Scientist: How can a nanobody grip a helical surface that mixes greasy side chains and tyrosines with charged groups, when covering a charge without a partner costs energy? Our target is a SEL1-like repeat protein from Butyricicoccus, possibly a single domain of it.

The target sequence is MKHINPGEQFRIPMDAVEDDVEKSGNKRLKTIWEKIQQEQDVDAMEYMSLAYIYGNSGLPASLEKGIGFLHLAAQGGCTTAQHYMADCYAYGIGVPQNIGLACRYYRLSTQDSDDELRETARRQLERLQTY

The starting nanobody is EVKLVESGGGLVQPGGSLRLSCAASGSIRRFKTIGWYRQTPGKQRDLVADIFLVFKLNYGDSVKGRFTISRDNTKNTVYLQMNSLKPEDTAVYYCYGELRSGRDYWGQGTQVTVSS

A model of the two together, with the target as the first chain:
């Protein structure tokens, strides 16, 4: 199985993920993993991201793997993941702080249908663009 | 307006486990902070655990290693898995959320009692 390659710093170790999913014994998680591999399903990627961040569904907690899947979902157009990647870059959570990338991801996330989340992204853009 | 509704409280023996749920009436993606506080009679509400943004998990010192907070955006629900429960964990547990706009909300509370 080839790595899904969203960029070198976000490379997802596919064999390690497969092993984690297998050891979990969780049928729902296995289905989610199959959707990622077969369909590049961005909602499944977001689910996997949060499962790794919290150590849910029998997964060992891993911020690194969690952010890898979050980034993959964001690249695939998941607006929630784009907003979360923007937060990560804006606050330096799990990645080095990068205001330029934060702004790019906030702009992408403004297509979210949630008015409050969209307005929050706009406020962050205004604040950060003064840097 | 957001409503937060807790469930899963009850009576459990020392060493036992419970899982609390907090269901939100709207999207939990809107919260800057969401989590759990607890209160015993005569004391202030204490932080048990919360999630800042999506990734920064904070735990009260007395629950680290025993309690785990998580969330599921697709169900608009935040969970608190409580393991190795002690009598000192007996309290009313409140779900708390602060929106990215700064407004905050509290649930009605659910009683957890740890007693032999």
């Amino acid at each position: 199985m080839k790595h899904i390659n969203p960029g070198e710093q976000f490379r997802i170790p596919m064999d390690a993920v497969e092993d984690d999913v297998e050891k979990s014994g969780n049928k729902r998680l296995k289905t989610i993993w199959e959707k990622i591999q077969q369909e590049q399903d961005v909602d499944a990627m977001e689910y996997m991201s949060l499962a790794y961040i919290y150590g849910n569904s029998g997964l060992p907690a891993s911020l690194e793997k969690g952010i890898g899947f979050l980034h993959l979902a964001a690249q695939g157009g998941c607006t929630t993941a784009q907003h979360y990647m923007a937060d990560c870059y804006a606050y330096g959570i799990g990645v080095p702080q990068n205001i330029g990338l934060a702004c790019r991801y906030y702009r992408l996330s403004t297509q979210d249908s949630d008015d409050e989340l969209r307005e929050t992204a706009r406020r962050q853009l205004e604040r950060l663009q003064t840097y | 307006e957001v409503k937060l509704v807790e469930s899963g409280g009850g009576l459990v023996q020392p060493g036992g486990s419970l899982r609390l749920s907090c269901a939100a009436s709207g999207s939990i993606r809107r919260f800057k902070t969401i989590g759990w506080y607890r209160q015993t009679p005569g004391k202030q509400r204490d932080l048990v655990a919360d999630i800042f943004l999506v990734f920064k998990l904070n735990y009260g010192d007395s629950v680290k290693g025993r309690f785990t907070i998580s969330r599921d955006n697709t169900k608009n629900t935040v969970y608190l898995q409580m393991n190795s429960l002690k009598p000192e964990d007996t309290a009313v547990y409140y779900c708390y959320g602060e929106l990215r706009s700064g407004r905050d909300y509290w649930g009605q509370g659910t009683q957890v009692t740890v007693s032999s």

Colleague: Numbering runs sequentially along each chain, not by an antibody scheme, and every mutation is on the binder. All the structures and binding effects here are computed, not measured.

Scientist: What about arginine 29 to glutamate with leucine 53 to aspartate? In CDR1, Arg29 contacts the target's Thr80 and Leu117 and pairs with its Asp112. In CDR2, Leu53 rests on target Asp87 and Tyr91.

Colleague: That is expected to hurt, and no reliable binding arrangement emerges. Both new carboxylates would face acidic target residues, so repulsion is plausible.

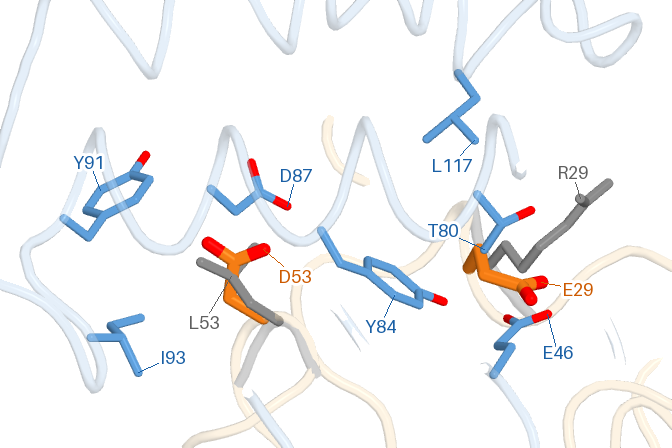
Arginine 29 to glutamate and leucine 53 to aspartate, overlaid on the earlier pose near target Thr80 and Asp87, with old side chains gray, new ones orange and target residues blue. Dashes in these pictures mark polar contacts in a single prediction; some don't hold up in repeat predictions, and the text doesn't count them.

Scientist: And leucine 53 to asparagine with leucine 57 to phenylalanine? Leu57, also in CDR2, lies against the target's Tyr54.

Colleague: The variant scores below the starting design, with its placement uncertain. Asparagine may cover the target's Tyr91 poorly, or phenylalanine may be too bulky.

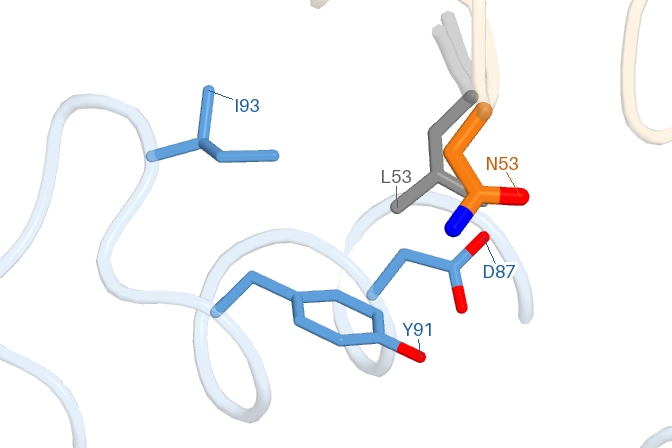
Leucine 53 to asparagine beside target Asp87, Tyr91 and Ile93.

Scientist: Suppose we combine arginine 29 to tyrosine, arginine 100 to tryptophan and serine 101 to lysine. In CDR3, Arg100 pairs with target Asp87 and touches His83, Leu117 and Thr120, while Ser101 hydrogen-bonds to target Glu116.

Colleague: It is a predicted loss, without a dependable model of the complex. Giving up the arginines' salt bridges probably contributes.

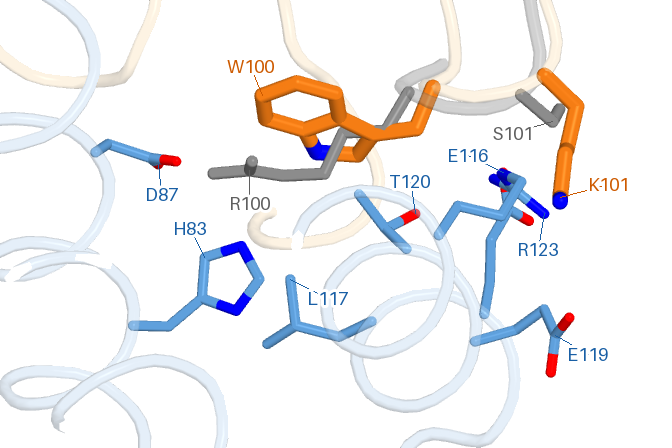
Arginine 100 to tryptophan and serine 101 to lysine, overlaid on the earlier pose near target Asp87 and Glu116.

Scientist: How about valine 54 to leucine with arginine 103 to tyrosine? Val54 in CDR2 touches the target's Tyr84, and its backbone hydrogen-bonds to the target's Tyr54. Arg103 in CDR3 has no lasting contact.

Colleague: The calculation disfavors the pair and cannot place the binder with confidence. Leucine's shape may fit badly, though losing a positive charge could also matter.

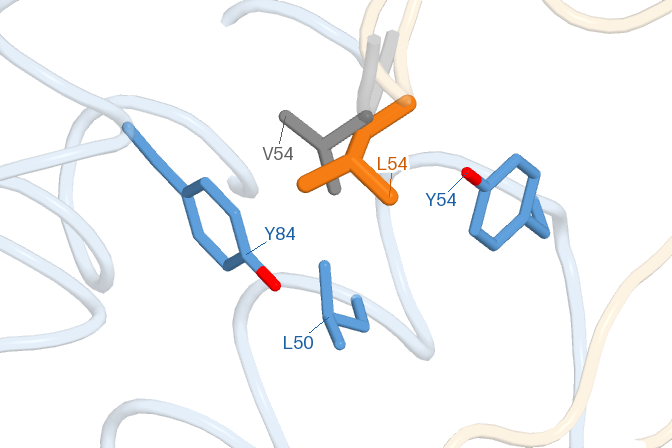
Valine 54 to leucine among target Leu50, Tyr54 and Tyr84.

Scientist: What if it is valine 54 to isoleucine, with threonine 33 to arginine? Thr33 in CDR1 does not engage the target.

Colleague: That scores about level with the start, which remains the running best. Ile54 keeps valine's contacts and reaches target Leu50, but the binder's Phe55 loses target Leu63, perhaps offsetting this. Arg33 finds no steady partner.

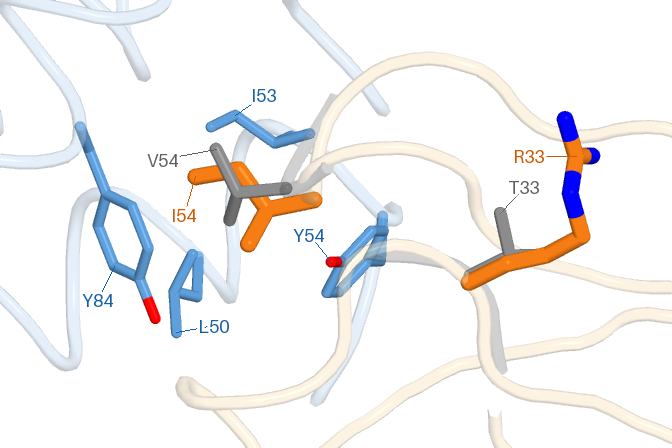
Valine 54 to isoleucine and threonine 33 to arginine, with target Leu50, Tyr54 and Tyr84.

Scientist: And valine 54 to isoleucine with leucine 99 to threonine? Leu99 in CDR3 only grazes the target's Glu116.

Colleague: The score is essentially unchanged, so neither is kept. Ile54 again reaches target Leu50, Thr99 stays marginal, and the binder's Arg29 loses its salt bridge. Isoleucine seems tolerated, perhaps because it branches near the backbone as valine does.

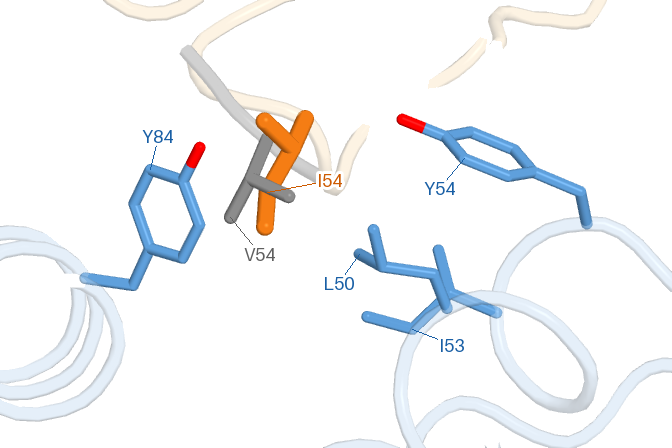
Valine 54 to isoleucine near target Leu50, Ile53, Tyr54 and Tyr84.

Scientist: Take leucine 53 to isoleucine with valine 54 to asparagine, the positions touching target Tyr91 and Tyr84 respectively.

Colleague: This variant is inferior by the score, and its docking is unresolved. An amide may suit those aromatic surroundings poorly, but the reshaped residue 53 could share the blame.

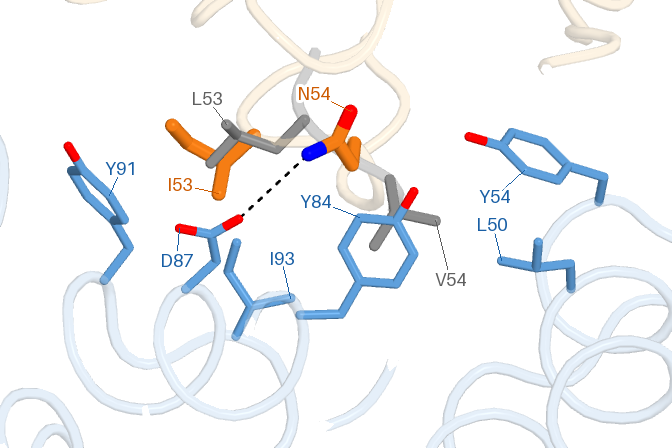
Leucine 53 to isoleucine and valine 54 to asparagine beside target Tyr84 and Tyr91.

Scientist: What about phenylalanine 55 to leucine with serine 101 to tyrosine? Phe55 in CDR2 fills a target pocket of Ile53, Leu63, Ile67, Leu70, Cys88 and Ile93. Ser101 bonds to target Glu116.

Colleague: That is a large predicted gain and becomes the running best. Leu55 stays in the pocket, though short of target Leu70. Tyr101 trades Glu116 for the target's Arg123 and Gln124, hydrogen-bonding to the latter. The binder's Phe52 gains target Ile93, while Arg29 loses its salt bridge and Arg100 its hydrogen bond to target His83. Tyrosine's reach or leucine's easier fit could explain the gain.

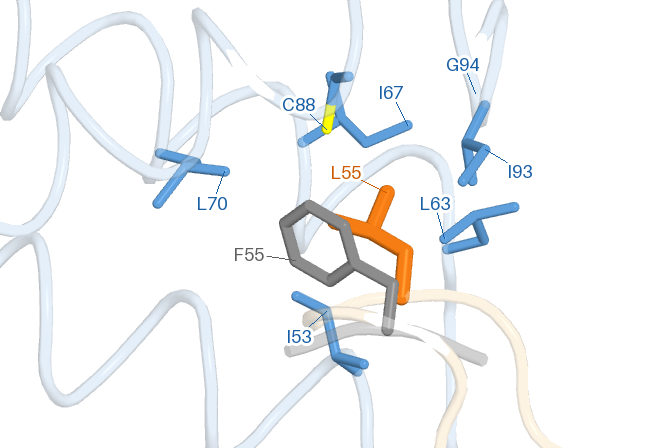
Phenylalanine 55 to leucine among target Ile53, Leu63, Ile67, Leu70 and Cys88.

Scientist: From there, consider arginine 100 to glutamate and tyrosine 101 to glutamate. Arg100 holds target Asp87 and Thr120, and Tyr101 has the contacts you just described.

Colleague: They score below the running best. Glu100 hydrogen-bonds to target Gln124, but the salt bridge is gone, Glu101 makes no steady contact, and Leu55 slips from part of its pocket. Acids apparently replace neither the positive charge nor the ring.

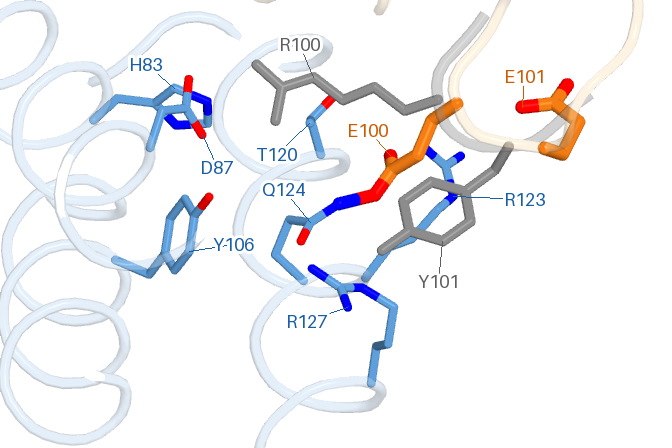
Arginine 100 to glutamate and tyrosine 101 to glutamate near target Asp87, Arg123 and Gln124.

Scientist: And arginine 100 to lysine, tyrosine 101 to lysine and phenylalanine 52 to glycine? Phe52 in CDR2 leans on target Tyr91 and Ile93.

Colleague: These are expected to hurt badly, and no trustworthy complex results. Glycine may loosen the loop, and Lys101 would put a positive charge near target Arg123.

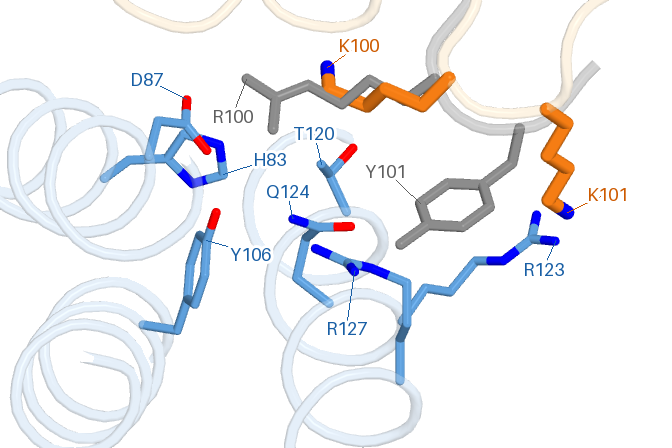
Arginine 100 to lysine and tyrosine 101 to lysine, overlaid on the earlier pose near target Asp87 and Arg123.

Scientist: What of phenylalanine 52 to isoleucine with lysine 56 to isoleucine? Phe52 touches target Tyr91 and Ile93, while Lys56, also in CDR2, only brushes Ile93.

Colleague: The calculation strongly favors this variant, making it the running best. Ile52 has no steady contact, but Ile56 now sits against target Ile93. The binder's Arg29 regains target Asp112, and its framework Ser70 meets target Asn56. A hydrocarbon probably suits Ile93 better than lysine does, though neither mutation is isolated.

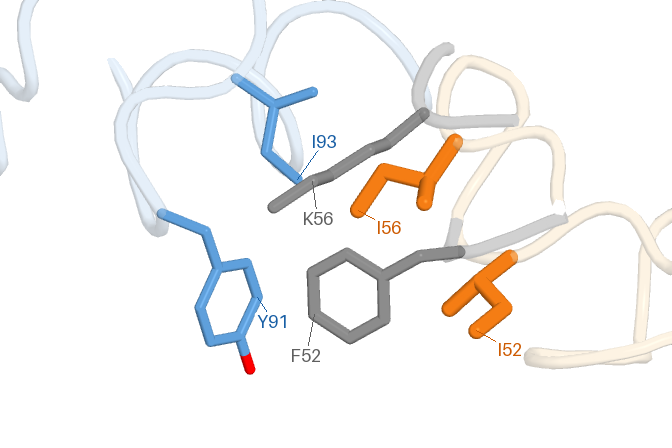
Phenylalanine 52 to isoleucine and lysine 56 to isoleucine beside target Tyr91 and Ile93.

Scientist: How do isoleucine 51 to lysine and leucine 55 to methionine fare? Ile51 in CDR2 touches the target's Tyr54, and Leu55 occupies the greasy pocket.

Colleague: They score far below the running best, with no convincing placement. Burying lysine's charge may be costly, and methionine's own effect cannot be separated.

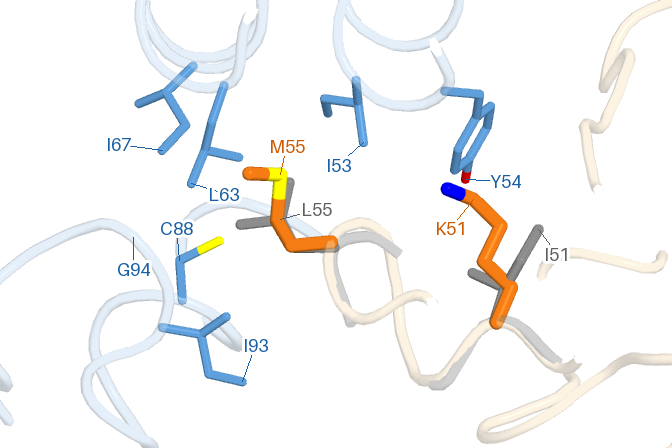
Isoleucine 51 to lysine and leucine 55 to methionine, overlaid on the earlier pose near target Tyr54, Leu63 and Ile67.

Scientist: Consider arginine 30 to alanine, isoleucine 34 to leucine and glycine 102 to aspartate. Arg30 in CDR1 pairs with target Asp114 and touches Glu116. Ile34 in CDR1 and Gly102 in CDR3 have no stable contacts.

Colleague: The combination is superior by the score and is carried forward. Ala30 nestles against target Glu116 and Leu117, Leu34 remains uninvolved, and Asp102 sits near the like-charged Glu116. The binder's Ser27 now hydrogen-bonds to target Asp114, and its Leu99 settles on Glu116. Arg29 loses target Leu117 but gains a backbone bond to Tyr84. A smaller residue 30 may let CDR1 seat better, outweighing the lost salt bridge.

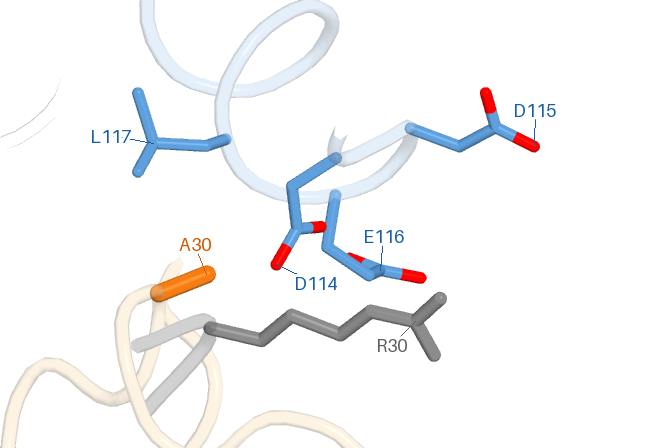
Arginine 30 to alanine near target Asp114, Glu116 and Leu117.

Scientist: What about isoleucine 56 to leucine with arginine 100 to lysine? Ile56 touches target Ile93, and Arg100 holds target Asp87 and Thr120.

Colleague: That is a large predicted loss. Yet Leu56 and Lys100 keep those contacts, and Lys100 adds a hydrogen bond to target His83. The contacts do not explain this result.

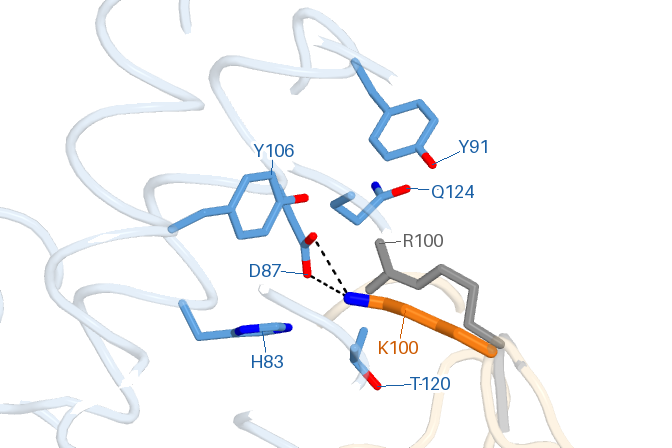
Arginine 100 to lysine near target His83, Asp87 and Thr120.

Scientist: And arginine 29 to tryptophan with arginine 100 to tyrosine? Arg29 now touches target Thr80 and bonds to Tyr84 through its backbone, while Arg100 pairs with target Asp87.

Colleague: The pair is heavily disfavored by the calculation. Trp29 spreads over target Thr80, Tyr84, Asp114 and Leu117, and Tyr100 hydrogen-bonds to target His83 and Asp87. However, the backbone bond and salt bridge vanish, and the binder's Ala30, Leu99 and Tyr101 lose packing. The rings may crowd their neighbors.

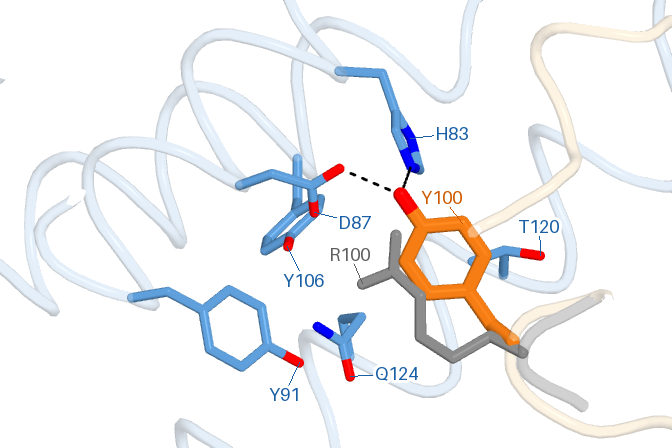
Arginine 100 to tyrosine near target His83, Asp87 and Thr120.

Scientist: How about valine 54 to serine with tyrosine 101 to leucine? Val54 contacts the target's Tyr54 and Tyr84, and Tyr101 its Thr120, Arg123 and Gln124.

Colleague: The variant is far inferior by the score. Ser54 keeps valine's contacts, but Leu101 finds no steady partner. The binder's Arg100 shifts from target Asp87 to Glu116, close to the positive Arg123, and Leu55 loses target Leu63 and Ile67. Tyrosine may help hold CDR3 in position, although serine could contribute to the loss.

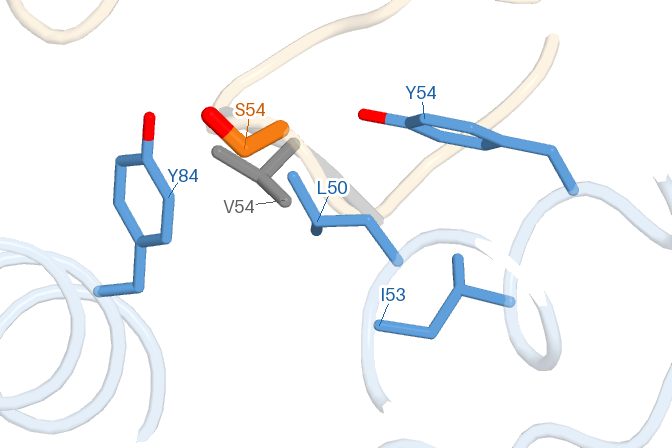
Valine 54 to serine among target Leu50, Tyr54 and Tyr84.

Scientist: Which design is best overall?

Colleague: The one carrying Ala30, Leu34, Ile52, Leu55, Ile56, Tyr101 and Asp102. It scores far above the start, with a confidently predicted interface.

Its sequence is EVKLVESGGGLVQPGGSLRLSCAASGSIRAFKTLGWYRQTPGKQRDLVADIILVLILNYGDSVKGRFTISRDNTKNTVYLQMNSLKPEDTAVYYCYGELRYDRDYWGQGTQVTVSS

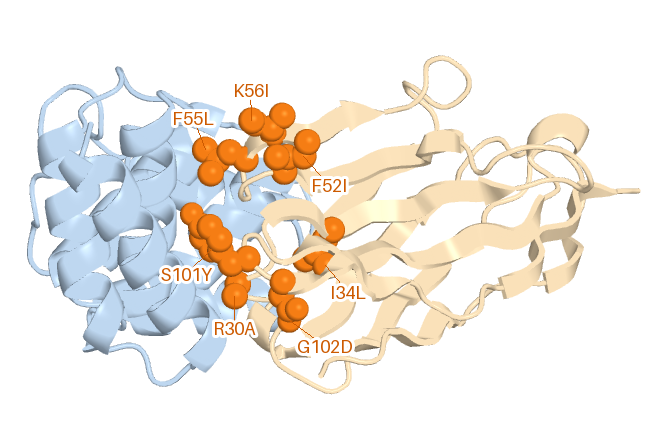
The whole final complex, with the target pale blue, the binder pale orange and side chains that differ from the start as orange spheres.

Scientist: So what does this target want from a binder?

Colleague: The predictions favor a hydrophobic CDR2: Leu55 in the pocket around target Leu63 and Ile67, Leu53 on target Tyr91, Ile56 on target Ile93, and Ile51 and Leu57 against the target's Tyr54. Binder position 54 accepts valine or isoleucine. The framework contributes too, with Arg71 and Asn73 hydrogen-bonding to target Tyr84.

In CDR3, they favor Arg100 opposite target Asp87 and Tyr101 reaching target Arg123 and Gln124. In CDR1, they favor Arg29 beside a small residue 30.

They disfavor variants that put polar or charged groups at binder positions 51, 53 or 54, or that replace Arg29, Arg100 or, once present, Tyr101. Because the mutations come in groups, each single-position preference remains an inference.